# Designing a minibinder against peroxiredoxin

The target is peroxiredoxin: MPLIGDDAPSFTAVTTQGIIKFPDDYKGKWVILFSHPADFTPVCTTEFMTFASMQEEFRSMNTELIGLSIDSVFSHIAWLKRIEEKIEYKGMKNLEIKFPVIEDLKMDVAKKYGMVQPKASTTQAVRAVFIIDPEAKIRTILYYPQSTGRNMQEIKRIVVALQKNAAEKVATPANWQPGEDVIIPPPSSMEAVKERMGKEEEGKRCLDWFMCLKKDTQK

The starting minibinder is: GFSNASEETVESLIDEFIFFSMNFEGVSDSIYDAIAKELKKYFANAKELNEFFNLTLKKVKDEYGDEKLYQRAKKHSEKILEAWKRQ

This is the structural model for those sequences.
């Protein structure tokens, strides 16, 4: 089972968008690799529609979506077409799903990523999310049970926070929303503590040496 | 042979088509159109597509021995080939 900070396990896969070679084809981009239990099921359908409605927003954040389940690529094609033709959810209708969906009938990818968890199911993936950075390192892992639909706005929030950290070396506080103050991580030496407390910076506020906040610049 | 897909990819697609045929008795014409469109990414022409289906049907006959599955896969293959030719 891969851990945060590990290299993303590599694979070549058949998808609804042709062959992909991961992570090689995605170097330089953030990736949300997510699994679902089964095609033609209601929770999965609402999740796919929600991700699809946000795809252009994710792309504007240099972030690509890749779906996966233990179903054939032909099942994926059929399911995505039925969603487009028949399904309405929260005002979304006639929605074309344009991100690749991996077929994983042999469970090769799902097992590499810990998506098959025997006490949940021996034949279906859990609702997993892997957020993978442009250097193909795993930065966040979420595992949801079959019964609980995922919150795509939370996944977006996590990507924004990870990108903020990567760009600016800041942390985000509890319940952070984009635009709120960020944390300047505390120093590891007394010399750095003294420097921090004696230095004025625009937008920086320190309540104590371990609690310095600064305004988010939105970029 | 196959000009746009490796032997491993074709073998994978064969198994996936068999699995699809096990689970779906039939689908709408719009779905067969979508499948044909996606298969154009893997096969260069109708001759290659037909070869893929022939290999699939042979595998069903040789390894599964299930006449119902064979006829279902055959029906799907005919519908997809018709959809391919319309595009």
């Amino acid at each position: 089972m891969p851990l945060i900070g590990d290299d993303a396990p590599s694979f070549t896969a058949v998808t609804t968008q042709g062959i992909i070679k991961f992570p090689d084809d995605y170097k330089g981009k953030w990736v949300i690799l997510f699994s679902h239990p089964a095609d033609f099921t209601p929770v999965c359908t609402t999740e796919f529609m929600t991700f699809a409605s946000m795809q252009e927003e994710f792309r504007s954040m240099n972030t690509e979506l890749i779906g996966l389940s233990i179903d054939s690529v032909f099942s994926h094609i059929a399911w995505l077409k039925r969603i487009e033709e028949k399904i309405e959810y929260k005002g979304m209708k006639n929605l074309e799903i344009k991100f690749p969906v991996i077929e994983d009938l042999k469970m090769d990818v799902a097992k590499k990523y810990g998506m098959v968890q025997p006490k949940a199911s021996t034949t279906q993936a859990v609702r997993a999310v892997f957020i993978i950075d442009p250097e193909a390192k795993i930065r966040t892992i979420l595992y949801y049970p079959q019964s609980t639909g995922r919150n795509m706005q939370e996944i977006k929030r996590i990507v924004v926070a990870l990108q903020k950290n990567a760009a600016e070396k800041v942390a985000t506080p509890a319940n952070w929303q984009p635009g709120e103050d960020v944390i300047i991580p505390p120093p590891s030496s007394m010399e750095a503590v003294k420097e921090r407390m004696g230095k004025e910076e625009e937008g920086k506020r320190c309540l104590d040496w371990f609690m310095c906040l600064k305004k988010d610049t939105q970029k | 042979g196959f000009s746009n897909a490796s032997e491993e990819t074709v073998e994978s697609l064969i198994d996936e088509f068999i699995f699809f045929s096990m689970n779906f008795e039939g689908v709408s014409d719009s779905i067969y159109d979508a499948i044909a469109k996606e298969l154009k990414k893997y096969f260069a022409n109708a001759k290659e597509l037909n070869e893929f289906f022939n290999l699939t049907l042979k595998k069903v006959k040789d390894e599964y021995g299930d006449e119902k599955l064979y006829q279902r896969a055959k029906k799907h293959s005919e519908k997809i080939l018709e959809a391919w030719k319309r595009q």

All structures and outcomes here are computed predictions, not laboratory measurements.

## The target's F74 helix and Q17 loop

The first candidate changes binder F17→Q and I31→V. F17 rests against target F74, and I31 lies across target A78, K81 and R82. The pair is predicted to be severely damaging, and no reliable bound structure emerges. A polar amide may suit F74 poorly, or valine may be too short, but the effects cannot be separated. The starting design remains the parent sequence.

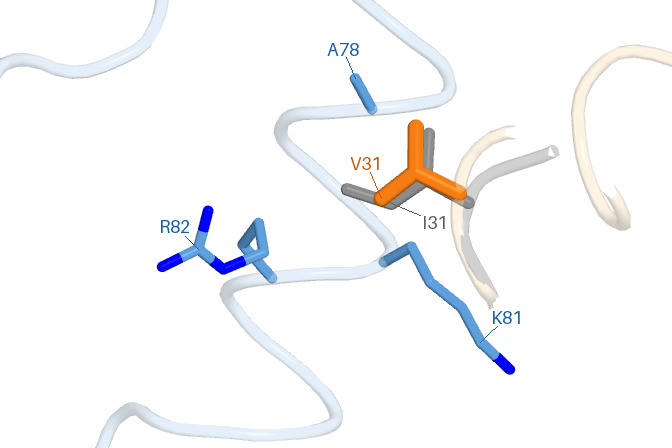
I31→V beside target A78, K81 and R82, with the old side chain gray, the new one orange and target residues blue. Only one of the repeated predictions is pictured each time, with dashes for its possible hydrogen bonds; some don't hold up in repeat predictions, and the text doesn't count them.

Next come F17→L, again at the F74 contact, and K41→I, where the lysine touches target Q17. This candidate is predicted to bind more tightly and becomes the parent sequence. L17 still meets F74, and I41 touches target G18 as well as Q17, although binder Y42 loses its hydrogen bond to the target's T15 backbone. Isoleucine may cover the loop better than flexible lysine, but neither change is tested alone.

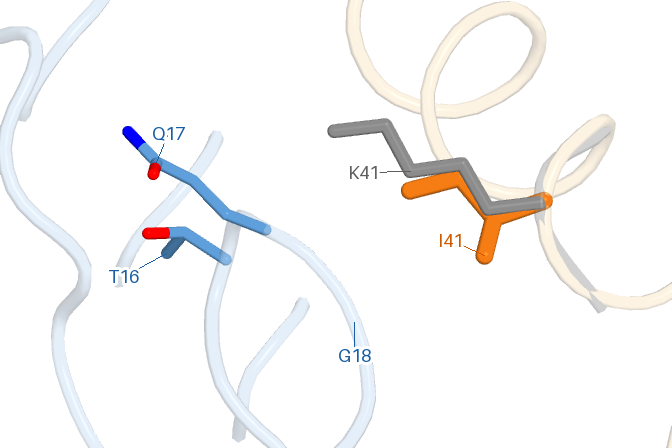
K41→I beside target T16, Q17 and G18.

## Binder helix 1 near target S72 and E103

E16→I is paired with Y42→F. Binder E16 touches target S72, V73, F74 and L105, hydrogen-bonds to the V73 backbone, and sits against the similarly charged E103. Y42 contacts target I19. The combination is expected to hurt badly, leaving no dependable pose, and is dropped. One possible cause is that branched, nonpolar isoleucine fits poorly among the polar groups around position 16.

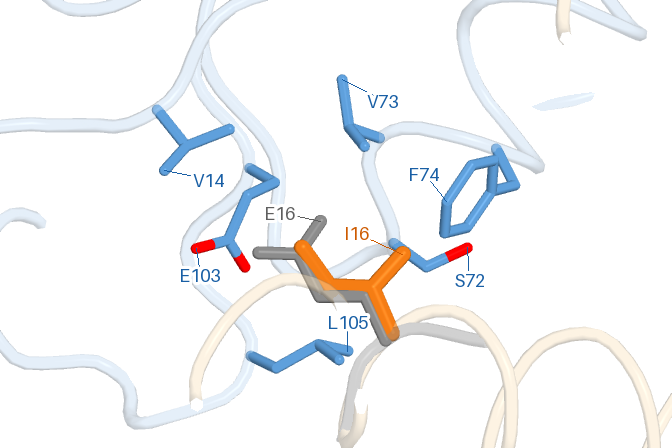
E16→I overlaid on the parent's pose, with target V14, S72, V73, F74, E103 and L105.

F19→I and F20→Y alter neighboring phenylalanines, the first lying on target L105 and the second on target F74 and S75. The prediction is strongly deleterious, so the parent sequence stays. Both new residues keep the same partners, and the contacts do not explain the loss. Tyrosine's hydroxyl may be awkward to bury, or isoleucine's shape may be unsuitable.

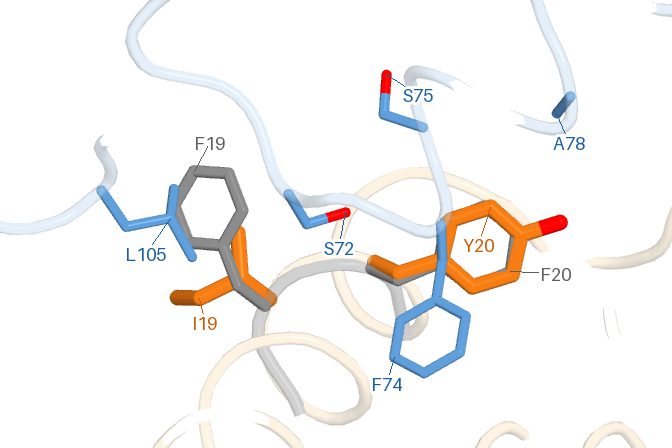
F20→Y and F19→I with target S72, F74, S75, A78 and L105.

E16→K reverses the charge next to target E103, while E38→T shortens a side chain that touches target T16 and I77 and hydrogen-bonds to the Q17 and G18 backbone. Together they are predicted to be very harmful and are discarded. No trustworthy complex is available to interpret. Lysine could in principle pair with E103, but it may fit poorly, or threonine may cost too much at the loop.

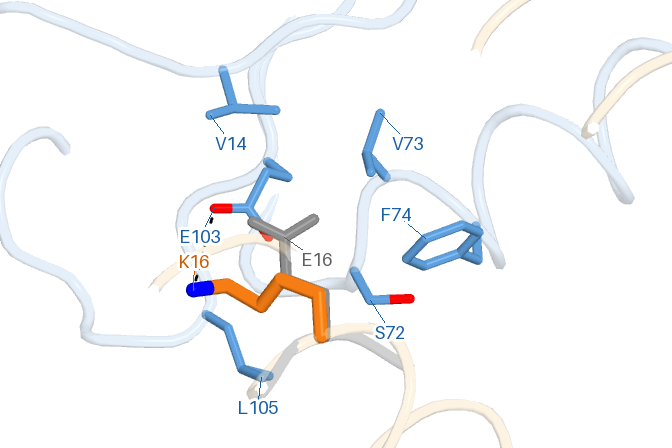
E16→K with target V14, S72, V73, F74, E103 and L105.

Another candidate combines E16→S, at the site between target V73 and E103, with F19→Q, replacing the ring on target L105. These changes are predicted to be beneficial, and both carry forward. S16 keeps the V73 backbone bond and F74 contact, and now hydrogen-bonds to E103. Q19 stays on L105 and bonds to the S72 backbone. Elsewhere, binder T9 reaches target I19 and Y42 regains its T15 bond. Relief of the repulsion between glutamates by a small, neutral residue is a plausible contributor, though Q19 may share the credit.

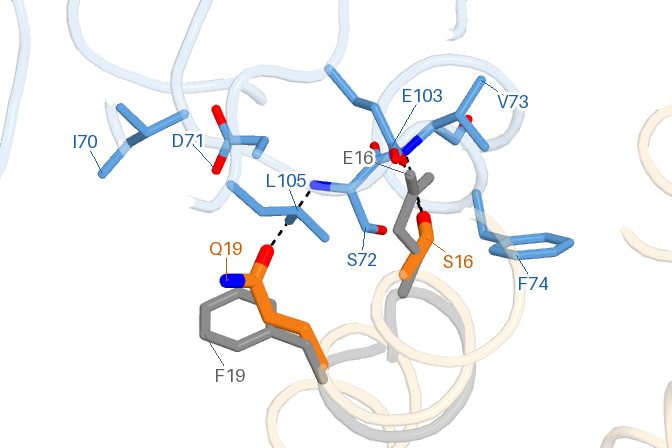
E16→S and F19→Q with target I70, D71, S72, V73, F74, E103 and L105.

## Between the target's V14–G18 segment and I77

The next changes are S12→I and E38→Y. Binder S12 only grazes target V14, E103 and L105, while E38 touches target T16 and I77. The pair is expected to help and joins the parent sequence. I12 settles on V14. Y38 spans target T15, T16, V73, F74 and I77 and hydrogen-bonds to the T15 backbone. Meanwhile Q19 loses its S72 bond, and Y42 loses its T15 bond and G18 contact. Added nonpolar burial or removal of the negative charge may outweigh those losses.

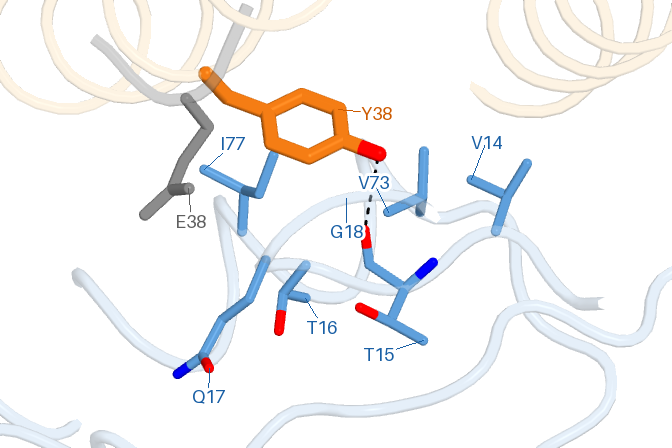
E38→Y with target V14, T15, T16, Q17, G18, V73 and I77.

L17→F restores the original ring against target F74, and Y38→N replaces the tyrosine that reaches from target T15 to I77. The result is predicted to be neutral, leaving the parent sequence in place. F17 touches F74, N38 touches I77 and bonds to the target's T16 backbone, and binder F20 loses contact with S75. Tyrosine's broad coverage appears dispensable, perhaps because the new hydrogen bond compensates.

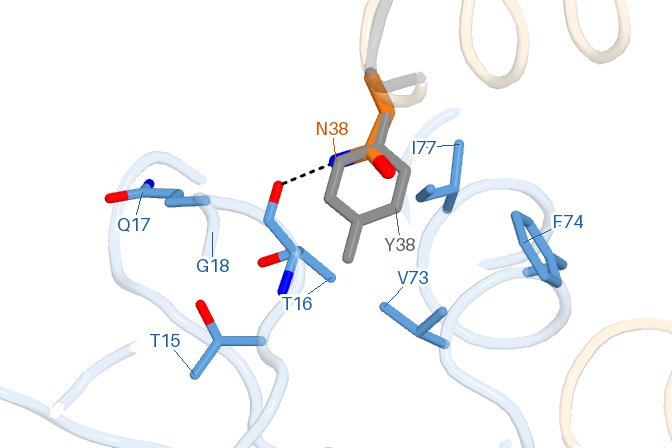
Y38→N with target T15, T16, Q17, G18, V73, F74 and I77.

With I12→K and Y38→D, charges replace the isoleucine on target V14 and the tyrosine between target T15 and I77. This candidate is predicted to bind more weakly and is set aside. K12 stays on V14 and bonds to the target's T12 backbone, but D38 retains only I77. Binder A34 gains contact with K81, and Y42 recovers its T15 bond and G18 contact. Since similarly sized asparagine is tolerated at 38, the cost may come from charge at either site more than from lost bulk.

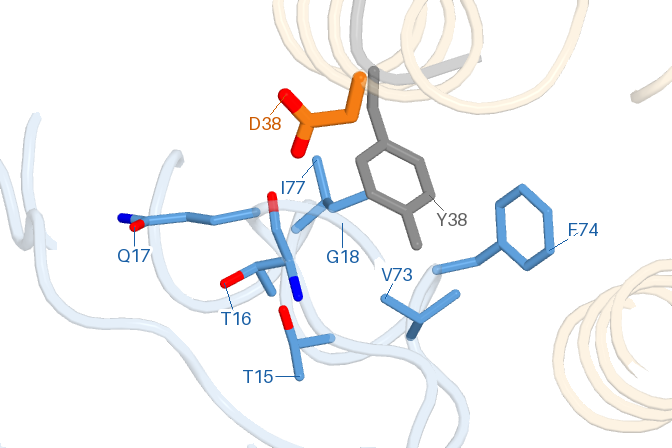
Y38→D with target T15, T16, Q17, G18, V73, F74 and I77.

L17→I and Y38→L revisit the leucine on target F74 and the tyrosine bonded to the target's T15 backbone. Both are predicted to be tolerated together, without displacing the parent sequence. I17 keeps F74, and L38 covers target T16, V73, F74 and I77. Binder Y42 bonds to the T15 and G18 backbone and takes over the G18 contact from I41. Leucine seems to supply the nonpolar surface while Y42 satisfies the loop's polar groups.

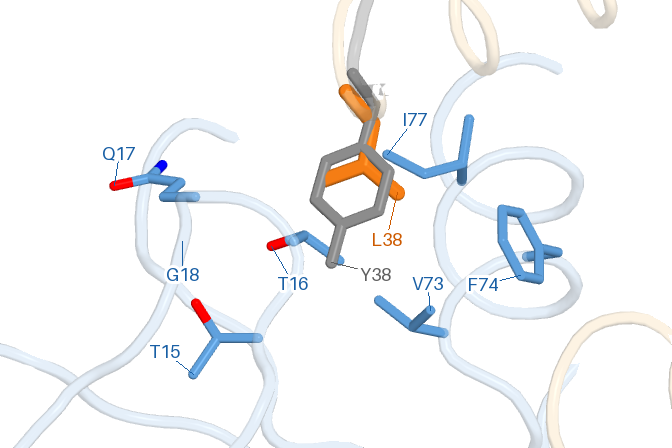
Y38→L with target T15, T16, Q17, G18, V73, F74 and I77.

## Around target I19

Y42→F removes the hydroxyl from the ring on target I19, and F52→W enlarges a helix 3 residue that just brushes target F74. The predicted effect is neutral, and neither is kept. F42 holds I19 and W52 makes fuller contact with F74, while binder S16 loses its V73 bond. The hydroxyl seems unnecessary here, which points toward E16→I in the earlier loss, although the surrounding sequence differs.

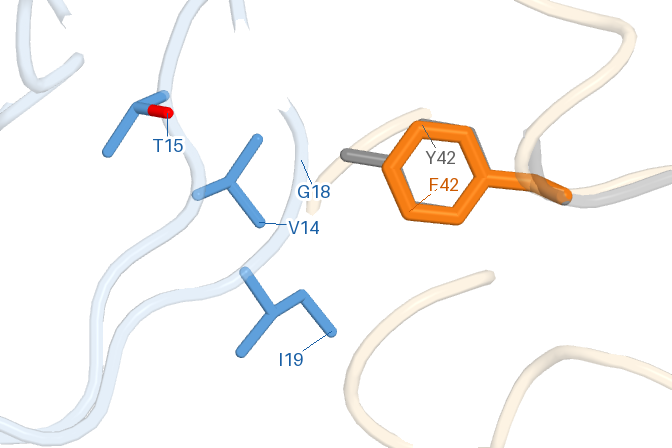
Y42→F with target V14, T15, G18 and I19.

Binder T9 also touches target I19, whereas S21 has no consistent partner. Changing them, T9→I and S21→A, is predicted to be harmless but brings no gain, so the parent sequence stands. I9 touches I19 and A21 remains without a stable contact. With no new partner reached, the extra hydrophobicity probably has little to add.

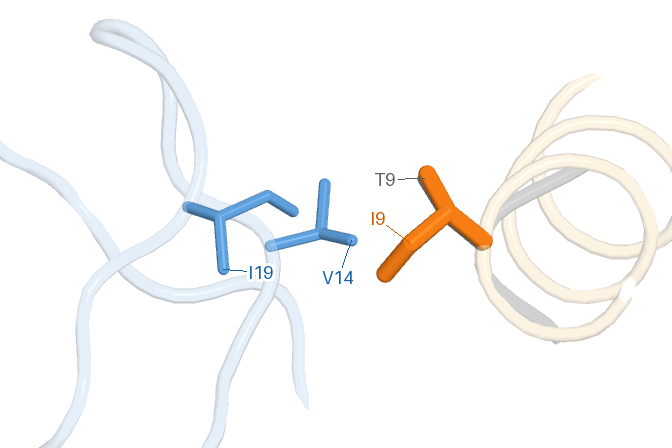
T9→I with target V14 and I19.

## Along the target helix from V73 to R82

S16→A removes a hydroxyl at a position that hydrogen-bonds to target S72, V73 and E103, and L39→F enlarges a residue on target F74. Binding is predicted to be about the same, and the changes are not adopted. A16 and F39 both touch F74, but the hydrogen bonds at 16 are gone. Being small and uncharged may matter more there than bonding, unless F39 is offsetting a loss.

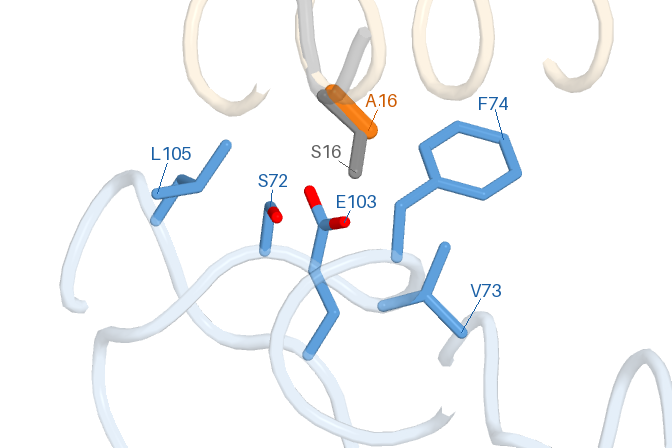
S16→A with target S72, V73, F74, E103 and L105.

Q19→M changes the residue on target S72 and L105, and I35→A trims one on target F74 and I77. This pair is predicted to be tolerated, with no advantage over the parent sequence, which stays. M19 keeps both partners, A35 hardly reaches the target, and binder Y38 loses F74. Other nonpolar residues around F74 may make I35 partly redundant, or methionine may compensate.

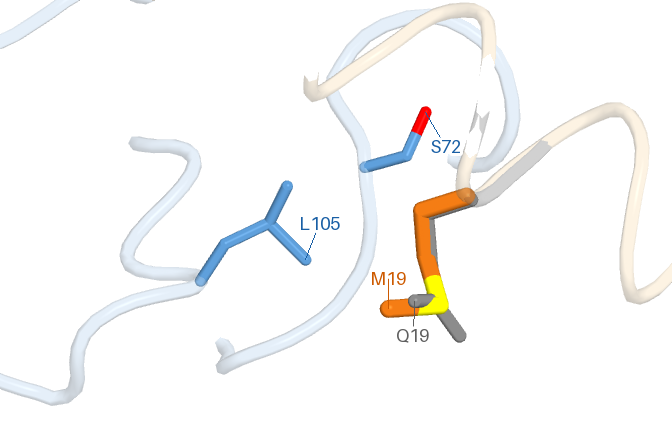
Q19→M with target S72 and L105.

I31→T alters the contact with target A78, K81 and R82, while L39→R alters the one with target F74. The candidate is predicted to bind far more weakly and is not kept. T31 reaches only A78, and R39 lies against F74. Binder A34 gains K81, while Y42 bonds to the target's I19 backbone and replaces I41 on G18. Losing cover over the K81 and R82 side chains could be costly, as could placing a charge in the nonpolar cluster around F74.

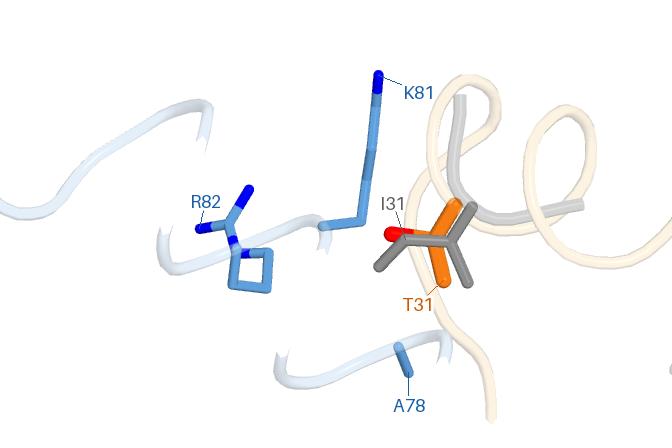
I31→T with target A78, K81 and R82.

## The whole interface

The best design overall carries S12→I, E16→S, F17→L, F19→Q, E38→Y and K41→I. It has a confidently modelled interface and is predicted to bind much more tightly than the starting design.

Its sequence is: GFSNASEETVEILIDSLIQFSMNFEGVSDSIYDAIAKYLKIYFANAKELNEFFNLTLKKVKDEYGDEKLYQRAKKHSEKILEAWKRQ

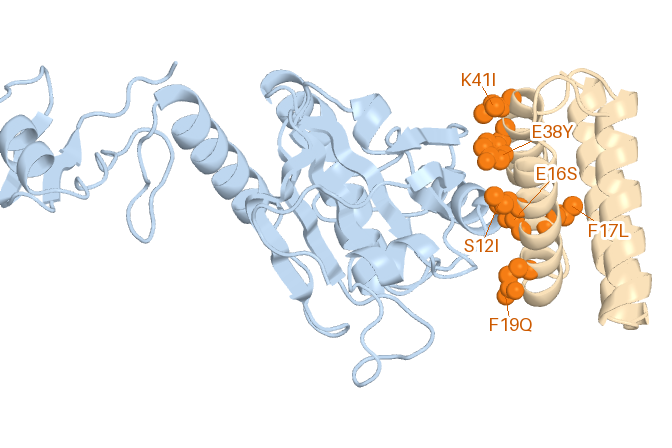
The final complex, with the target pale blue, the binder pale orange and side chains that differ from the start as orange spheres.

The predictions favor a nonpolar surround for target F74, supplied by binder positions 17, 20, 35, 38 and 39. Leucine, isoleucine or phenylalanine serves at 17, and leucine or phenylalanine at 39, while 35 tolerates alanine. Position 16, beside target E103, favors a small neutral residue such as serine or alanine. Position 38 accepts uncharged tyrosine, leucine or asparagine against target I77 and the T16 loop.

At the edges, the favored design puts isoleucine at 12 on target V14 and at 41 on G18. Position 19 takes glutamine or methionine against L105, and 42 takes tyrosine or phenylalanine against target I19. Binder F24 on target F40 and the hydrogen bond from binder S30 to target E85 persist but are never varied.

F20 and I31 are best retained, since every candidate altering either is predicted to be far weaker. The predictions also caution against large or charged residues at 16, glutamine at 17, isoleucine at 19, threonine at 38, and charges at 12, 38 or 39. Because every change comes paired with another, each of these preferences is an inference.